# Fitting an antibody to serine O-acetyltransferase

The starting design is an antibody Fv that sits against loops of bacterial serine O-acetyltransferase, an enzyme of cysteine biosynthesis.

Target: MGKNTVFSHKGLGVVIGHDTIIGDNCKILHNVTIGGRAGIRANPIIGDNVLIGAGAILLGDIIIGNNVKIGAGSVVVKDIPNNQVVVGNPAKPIKK

Starting design: VH: QVQLVQSGAELKKPGASVKLSCKASGYTSDNEFVSWVKQATGQGLEWIGEIILMIDRAYYNEKFKGRATLTADKSTSTAYMELRSLRSEDSAVYFCARRLGRRPSEIWGTGTTVTVSS VL: DIQMTQSPSSLSASVGDRVTITCKASDHIDDRLAWYQQKPGQAPRLLISGASTLQTGVPSRFSGSGTGKDYTLTISSLQPEDFATYYCQQYTLPLSTFGGGTKVEIK

Here is the predicted structure of the unmutated complex.
Amino acid sequence: MGKNTVFSHKGLGVVIGHDTIIGDNCKILHNVTIGGRAGIRANPIIGDNVLIGAGAILLGDIIIGNNVKIGAGSVVVKDIPNNQVVVGNPAKPIKK
Amino acid sequence: QVQLVQSGAELKKPGASVKLSCKASGYTSDNEFVSWVKQATGQGLEWIGEIILMIDRAYYNEKFKGRATLTADKSTSTAYMELRSLRSEDSAVYFCARRLGRRPSEIWGTGTTVTVSS
Amino acid sequence: DIQMTQSPSSLSASVGDRVTITCKASDHIDDRLAWYQQKPGQAPRLLISGASTLQTGVPSRFSGSGTGKDYTLTISSLQPEDFATYYCQQYTLPLSTFGGGTKVEIK
């Protein structure tokens, strides 16, 4: 867990796989799930300054870049480059 | 078809620093990890640390923490390792190795020999 | 830190012999274990990933097994070109560790 990374609502409903890596200055809202996928025994790596919206789901052997914003309820199953804003299921960029 | 080209041999005195380079040639991905591995003559492999290129995040073996610094320049596809306050026991071949995500290292450089002698 | 205890440190065997090399992890590593071959003057070559997945171009006489903390590399019929030193590696993040190595000598 990185420096100054915070969980909104004291992490209410947040589930994070034990080998997940989360960088500095992140904000993780309630009901976020971060874990593996069936058949893939690797949890996400999350960069610095990442905002993860409420109810978002991040799965598998993926890297979330620095300064990424993930919209509420999004389902992220692929790498997200630095500085992207993504939403939806599956999550896709909305400002590129 | 990716190859890792490492910098040339180094001869150093105790207390000096050395900065080794590891350049990827050919196609590369932003999701690469570059690991550094020490092997002293006649000895086994010792993991020094690695850097995650996309997010510029480095992790270190505790034995090298404080003396080793891993950096990368994504524009030139080059990773660097600086080792400070050199001692005679730092004489070794230093390999860089590349992996994608949480997979083991498949691509290795040929190594750089560092000799530390008084 | 997860320590890897590799045994034996060396062995001598004849062409055609079955050879086994073991690695024991100090904690569970979820099959994130690799086996490497290294010949003198060369960089390591990846043989097996994920404890049991044979890399492309590696002869089928090499196999890996194990789970949890206990892992084995097997060479089913030793060939002259298999003279080398073998290393296991756990590659869990954020830290990685190599075993001490096993030198295989052909007699």

Numbering runs sequentially along each chain, without an antibody scheme. Heavy-chain Asn31, Phe33, Ile52 and Met54, with light-chain Leu93, cover a hydrophobic patch of target Ile21, Ile45 and Ile63. Heavy-chain Arg57 forms a salt bridge with target Asp48, while heavy-chain Arg102 and light-chain Arg32 pair with target Asp19.

Every structure and change in binding here is computed, not measured.

## The light-chain edge and CDR-H2

Problem 1. Neither heavy-chain Leu53 nor light-chain Thr92 steadily touches the target. If we make L53P + T92K, do we lose affinity?

Solution. No, we are predicted to gain it, and both edits carry forward. Pro53 makes no steady contact and Lys92 grazes target Asp19, while heavy-chain Met54 and Ile55 gain packing on target Pro81 and Ile63, respectively. Proline may settle the loop and lysine may complement the aspartate, but their effects cannot be separated.

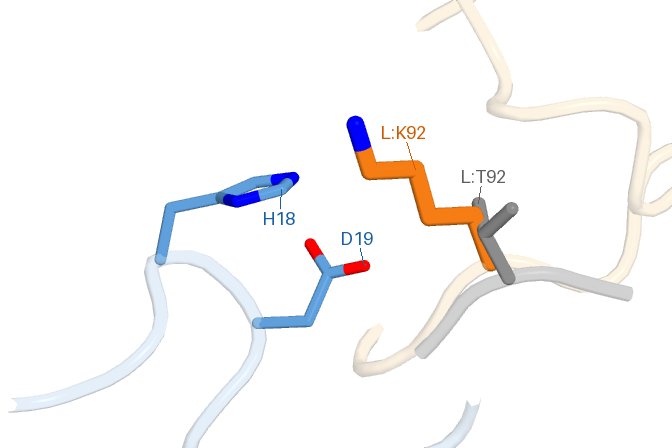
Light-chain T92K near target His18 and Asp19, with the old side chain gray, the new one orange and target residues blue. Each close-up shows one of several predicted models, with close polar atoms joined by dashes; the text follows the consensus of the predictions, so the two can differ.

Problem 2. Heavy-chain Ile55 rests on target Gly47, Ile63, Gly65 and Asn66, with a backbone hydrogen bond to Asn66; heavy-chain Leu100 brushes target Asp61. Gain, loss or no change from I55V + L100Y?

Solution. A predicted loss, so both are dropped. Val55 gives up Ile63 and the hydrogen bond, and Tyr100 still only brushes Asp61. Valine may be too short here.

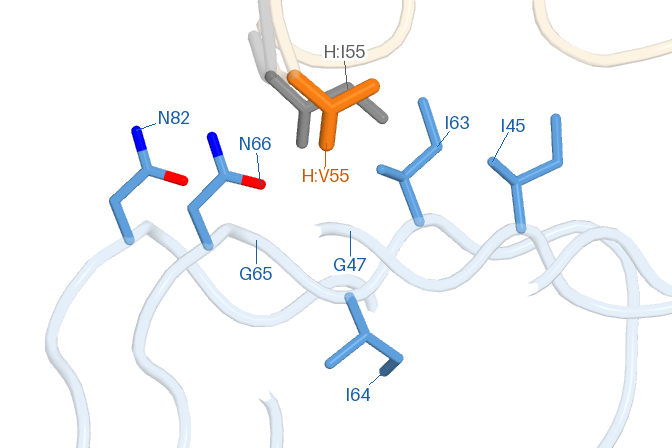
Heavy-chain I55V near target Gly47, Ile63, Gly65 and Asn66.

Problem 3. Heavy-chain Ile55 has those same contacts, and heavy-chain Tyr59 just reaches target Ile21. After I55L + Y59W, how well does this binder bind?

Solution. Better, by prediction, making it the best design so far. Trp59 packs against Ile21, its larger ring plausibly burying more hydrophobic surface. Leu55, which may also contribute, keeps the bond to Asn66 but stops packing there. Heavy-chain Arg57 loses a hydrogen bond to the backbone of target Ile46.

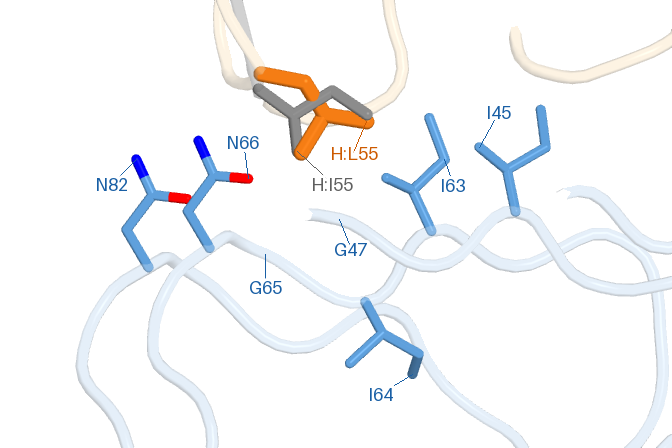
Heavy-chain I55L near target Gly47, Ile63, Gly65 and Asn66.

## Around the target's aspartates

Problem 4. Heavy-chain Trp59 covers target Ile21. Heavy-chain Arg102 hydrogen-bonds to the backbone of target Asp19, Asn43 and Pro44, lies against Asp19, Ala42, Ile45 and Asp61, and bonds to Asp61 through its own backbone. Is W59E + R102K something I'd regret ordering?

Solution. Probably; predicted binding gets far worse. Glu59 has no steady contact. Lys102 gains a salt bridge to Asp61 but, of those hydrogen bonds, keeps only Asn43's. Uncovering Ile21 and losing arginine's branched donor group could both matter.

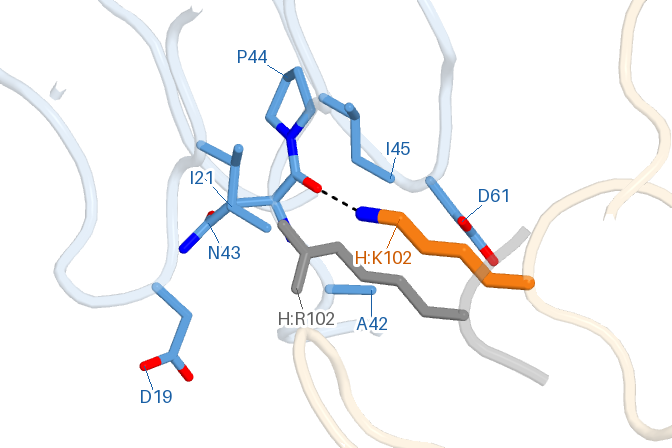
Heavy-chain R102K near target Asp19, Asn43, Pro44 and Asp61.

Problem 5. Heavy-chain Asn31 touches target Ile63, and heavy-chain Leu55 covers target Gly47, Ile63 and Gly65. Does the N31R + L55Y variant hold on more tightly?

Solution. Seemingly not; its modelled grip loosens greatly. Arg31 gains salt bridges to target Asp61 and Asp79, but Tyr55 leaves Gly47, and heavy-chain Met54 loses target Ile63 and Asn82. The ring may be too bulky for this close approach to the target backbone.

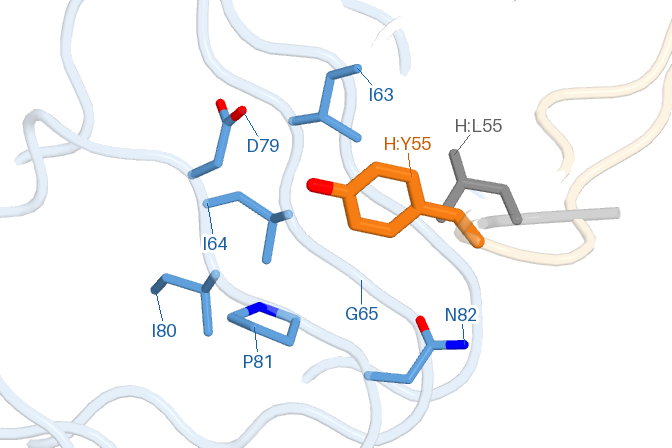
Heavy-chain L55Y near target Ile63, Gly65 and Asn82.

Problem 6. Heavy-chain Asn31 again starts against target Ile63. Gain, loss or no change from N31G?

Solution. Essentially no predicted change, and Asn31 stays. Gly31 only skims target Ile63 and Asp79, while heavy-chain Arg57 regains its bond to target Ile46. The asparagine side chain seems dispensable.

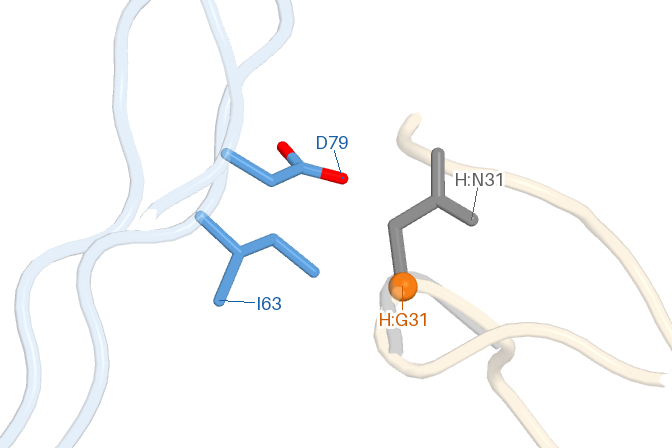
Heavy-chain N31G near target Ile63 and Asp79.

Problem 7. Heavy-chain Arg57 forms a salt bridge with target Asp48. If we make R57Q, do we lose affinity?

Solution. Yes, predicted affinity falls. Gln57 still hydrogen-bonds to Asp48, so this lone edit suggests that the positive charge matters.

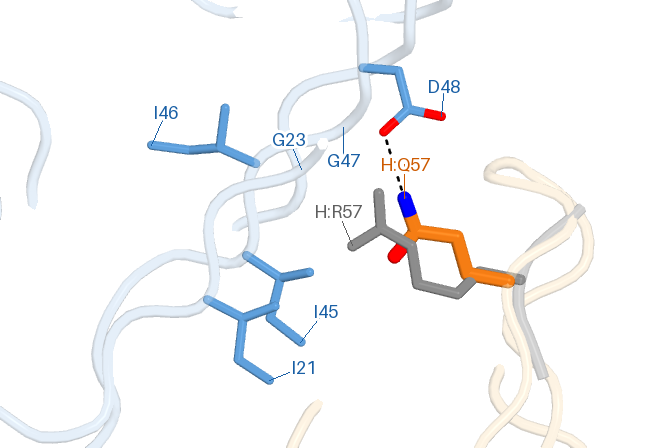
Heavy-chain R57Q near target Ile46 and Asp48.

Problem 8. Heavy-chain Asp30 lightly touches target Ile63 and Pro81, as heavy-chain Gly101 does target Asp61. After D30T + G101T, how well does this binder bind?

Solution. Less well, by prediction. Thr30 makes no steady contact and Thr101 presses on Asp61, while heavy-chain Arg102 loses its bonds to target Pro44 and Asp61. Glycine may permit the loop shape that positions this arginine.

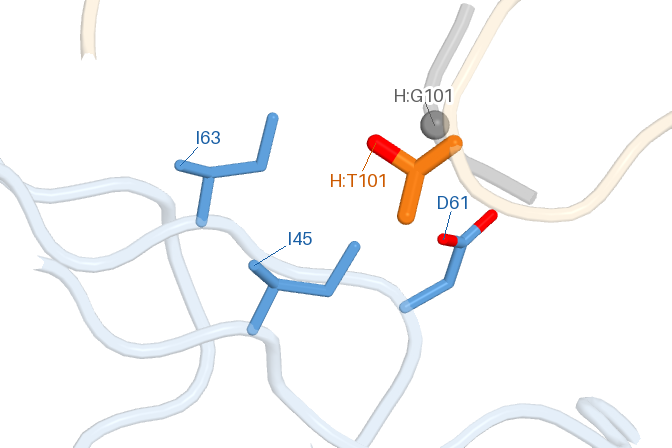
Heavy-chain G101T near target Ile45, Asp61 and Ile63.

## The isoleucine patch and its borders

Problem 9. Heavy-chain Leu55 lies over target Gly47, Ile63 and Gly65, and heavy-chain Arg102 bonds to three target backbone sites. Is L55M + R102Y something I'd regret ordering?

Solution. Probably; computed binding is much worse, and the pose shifts. Met55 moves to target Ile45, Tyr102 hydrogen-bonds only to target Asn43, and light-chain Arg32 loses its salt bridge. Tyrosine's packing apparently cannot replace the arginine's bonds, though methionine may share the blame.

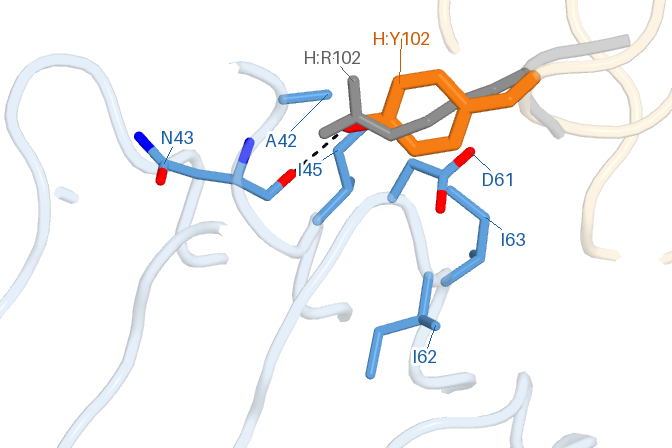
Heavy-chain R102Y near target Asn43, Ile45 and Asp61, with the old binder laid onto the new pose.

Problem 10. Heavy-chain Met54 meets target Ile63 and has a backbone bond to Asn82; heavy-chain Arg102 holds its usual network. Does the M54L + R102I variant hold on more tightly?

Solution. Seemingly not; its predicted grip is far looser. Leu54 preserves both contacts, whereas Ile102 merely rests against target Ala42 and Asp61. The lost hydrogen bonds are the likelier cause.

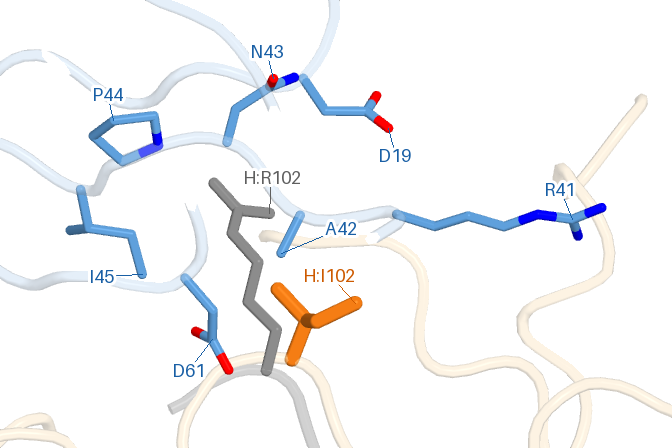
Heavy-chain R102I near target Ala42, Asn43 and Asp61.

Problem 11. Heavy-chain Phe33 packs against target Ile45 and Ile63. If we make F33I, do we lose affinity?

Solution. No, predicted affinity rises, and this becomes the best design so far. Ile33 scarcely reaches Ile45, so its own contacts do not explain the gain. Heavy-chain Arg57 recovers its bond to target Ile46; perhaps a smaller side chain lets the neighbors seat better.

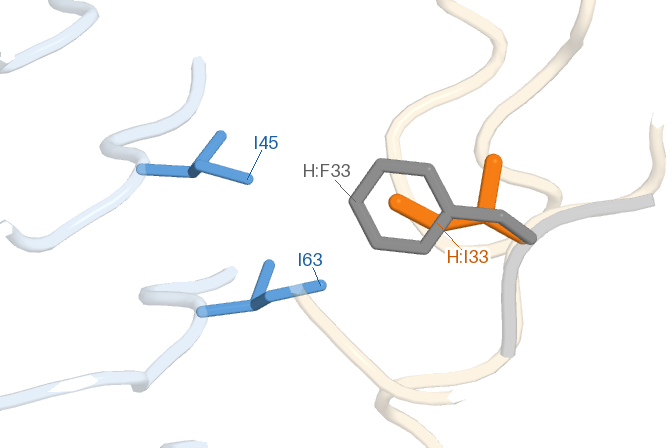
Heavy-chain F33I near target Ile45 and Ile63.

Problem 12. Heavy-chain Asn31 now touches target Ile63 and Asp79. Gain, loss or no change from N31K?

Solution. About no change is predicted, so Asn31 remains. Lys31 adds a salt bridge to Asp79 and a hydrogen bond to the backbone of target Asp61. The cost of shedding water and immobilizing lysine may cancel the benefit.

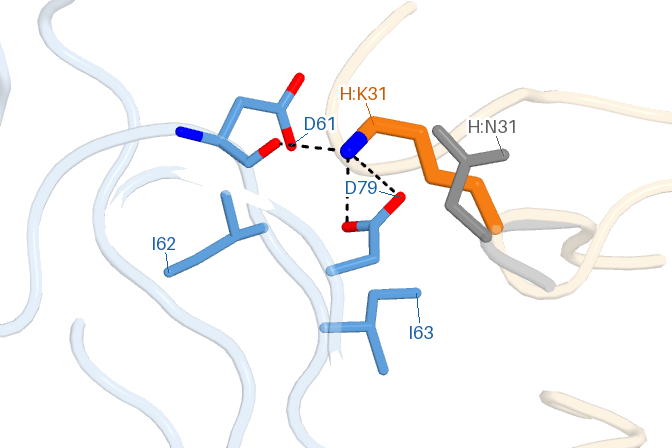
Heavy-chain N31K near target Asp61, Ile63 and Asp79.

## Along the target's backbone

Problem 13. Heavy-chain Asn31 has the same partners, and heavy-chain Arg57 engages target Asp48 and the Ile46 backbone. After N31S + R57P, how well does this binder bind?

Solution. Far less well, the prediction says. Ser31 keeps only target Ile63, and Pro57 has no steady contact. Heavy-chain Met54 loses some packing and heavy-chain Leu55 its bond to target Asn66, suggesting that proline distorts the loop besides removing a charge.

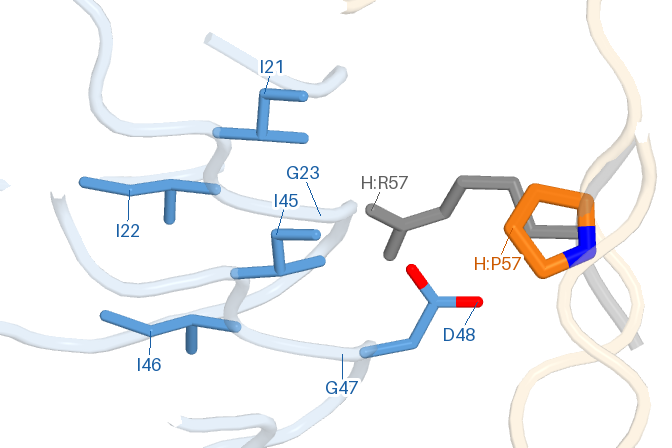
Heavy-chain R57P near target Ile46, Gly47 and Asp48.

Problem 14. Heavy-chain Leu55 covers target Gly47, Ile63 and Gly65, while heavy-chain Arg102 bonds to target Asp19, Asn43, Pro44 and Asp61. Is L55N + R102F something I'd regret ordering?

Solution. Probably; expected binding drops sharply. The pose is too uncertain for contacts to be read. Chemically, asparagine offers less hydrophobic surface and phenylalanine's side chain donates no hydrogen bonds, so either could hurt.

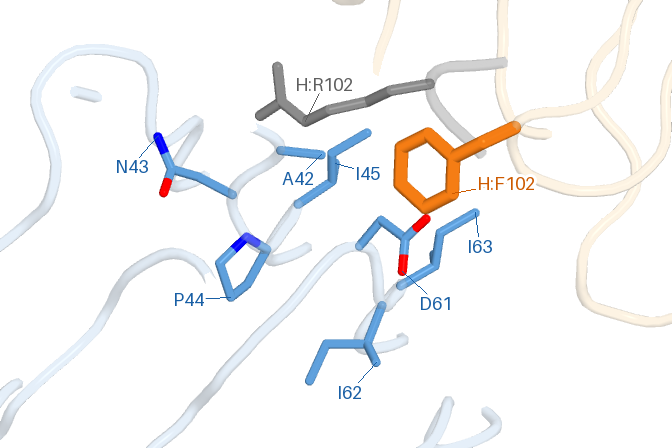
Heavy-chain R102F near target Asn43, Pro44 and Asp61.

Problem 15. Heavy-chain Leu55 sits as before, and light-chain Lys92 now has no steady target contact. Does the L55I + K92Y variant hold on more tightly?

Solution. Seemingly not; its modelled grip loosens. Ile55 trades packing on target Ile63 for Asn66, and Tyr92 grazes target His18 and Asp19. Light-chain Asp30 gains a salt bridge to target Arg41, but heavy-chain Arg57 loses target Ile46 and light-chain Leu93 loses target Ile21. Those losses may outweigh the bridge, though this round isolates neither edit.

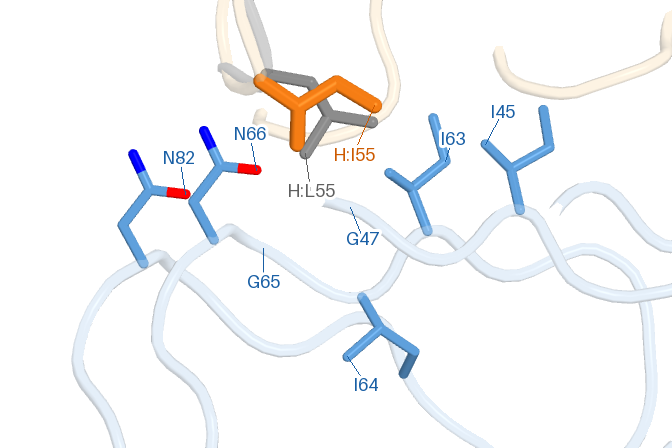
Heavy-chain L55I near target Gly47, Ile63, Gly65 and Asn66.

## The whole interface

The best design overall comes from round 11 and is predicted to bind far better than the start, with a confidently modelled interface. It carries heavy-chain F33I + L53P + I55L + Y59W and light-chain T92K.

Final design: VH: QVQLVQSGAELKKPGASVKLSCKASGYTSDNEIVSWVKQATGQGLEWIGEIIPMLDRAWYNEKFKGRATLTADKSTSTAYMELRSLRSEDSAVYFCARRLGRRPSEIWGTGTTVTVSS VL: DIQMTQSPSSLSASVGDRVTITCKASDHIDDRLAWYQQKPGQAPRLLISGASTLQTGVPSRFSGSGTGKDYTLTISSLQPEDFATYYCQQYKLPLSTFGGGTKVEIK

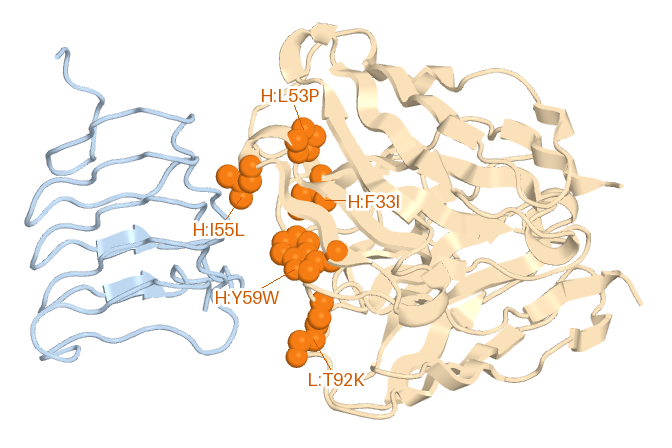
The final complex, target pale blue and binder pale orange, with side chains that differ from the start as orange spheres.

The predictions favor hydrophobic cover for target Ile21, Ile45 and Ile63, supplied by heavy-chain Ile52, Met54, Leu55 and Trp59 and light-chain Leu93. Arginines carry the main polar contacts: heavy-chain Arg102 to the target backbone, heavy-chain Arg57 to target Asp48, and light-chain Arg32 to target Asp19. Every variant replacing Arg102 fares far worse, although each includes a second edit.

On the heavy chain, the predictions prefer isoleucine to phenylalanine at 33 and, on the evidence of paired edits, leucine at 55 and glycine at 101. They argue against removing the charge at 57, especially with proline, and against small, polar or aromatic side chains at 55. Position 31 tolerates glycine or lysine, but an extra salt bridge there brings no predicted gain.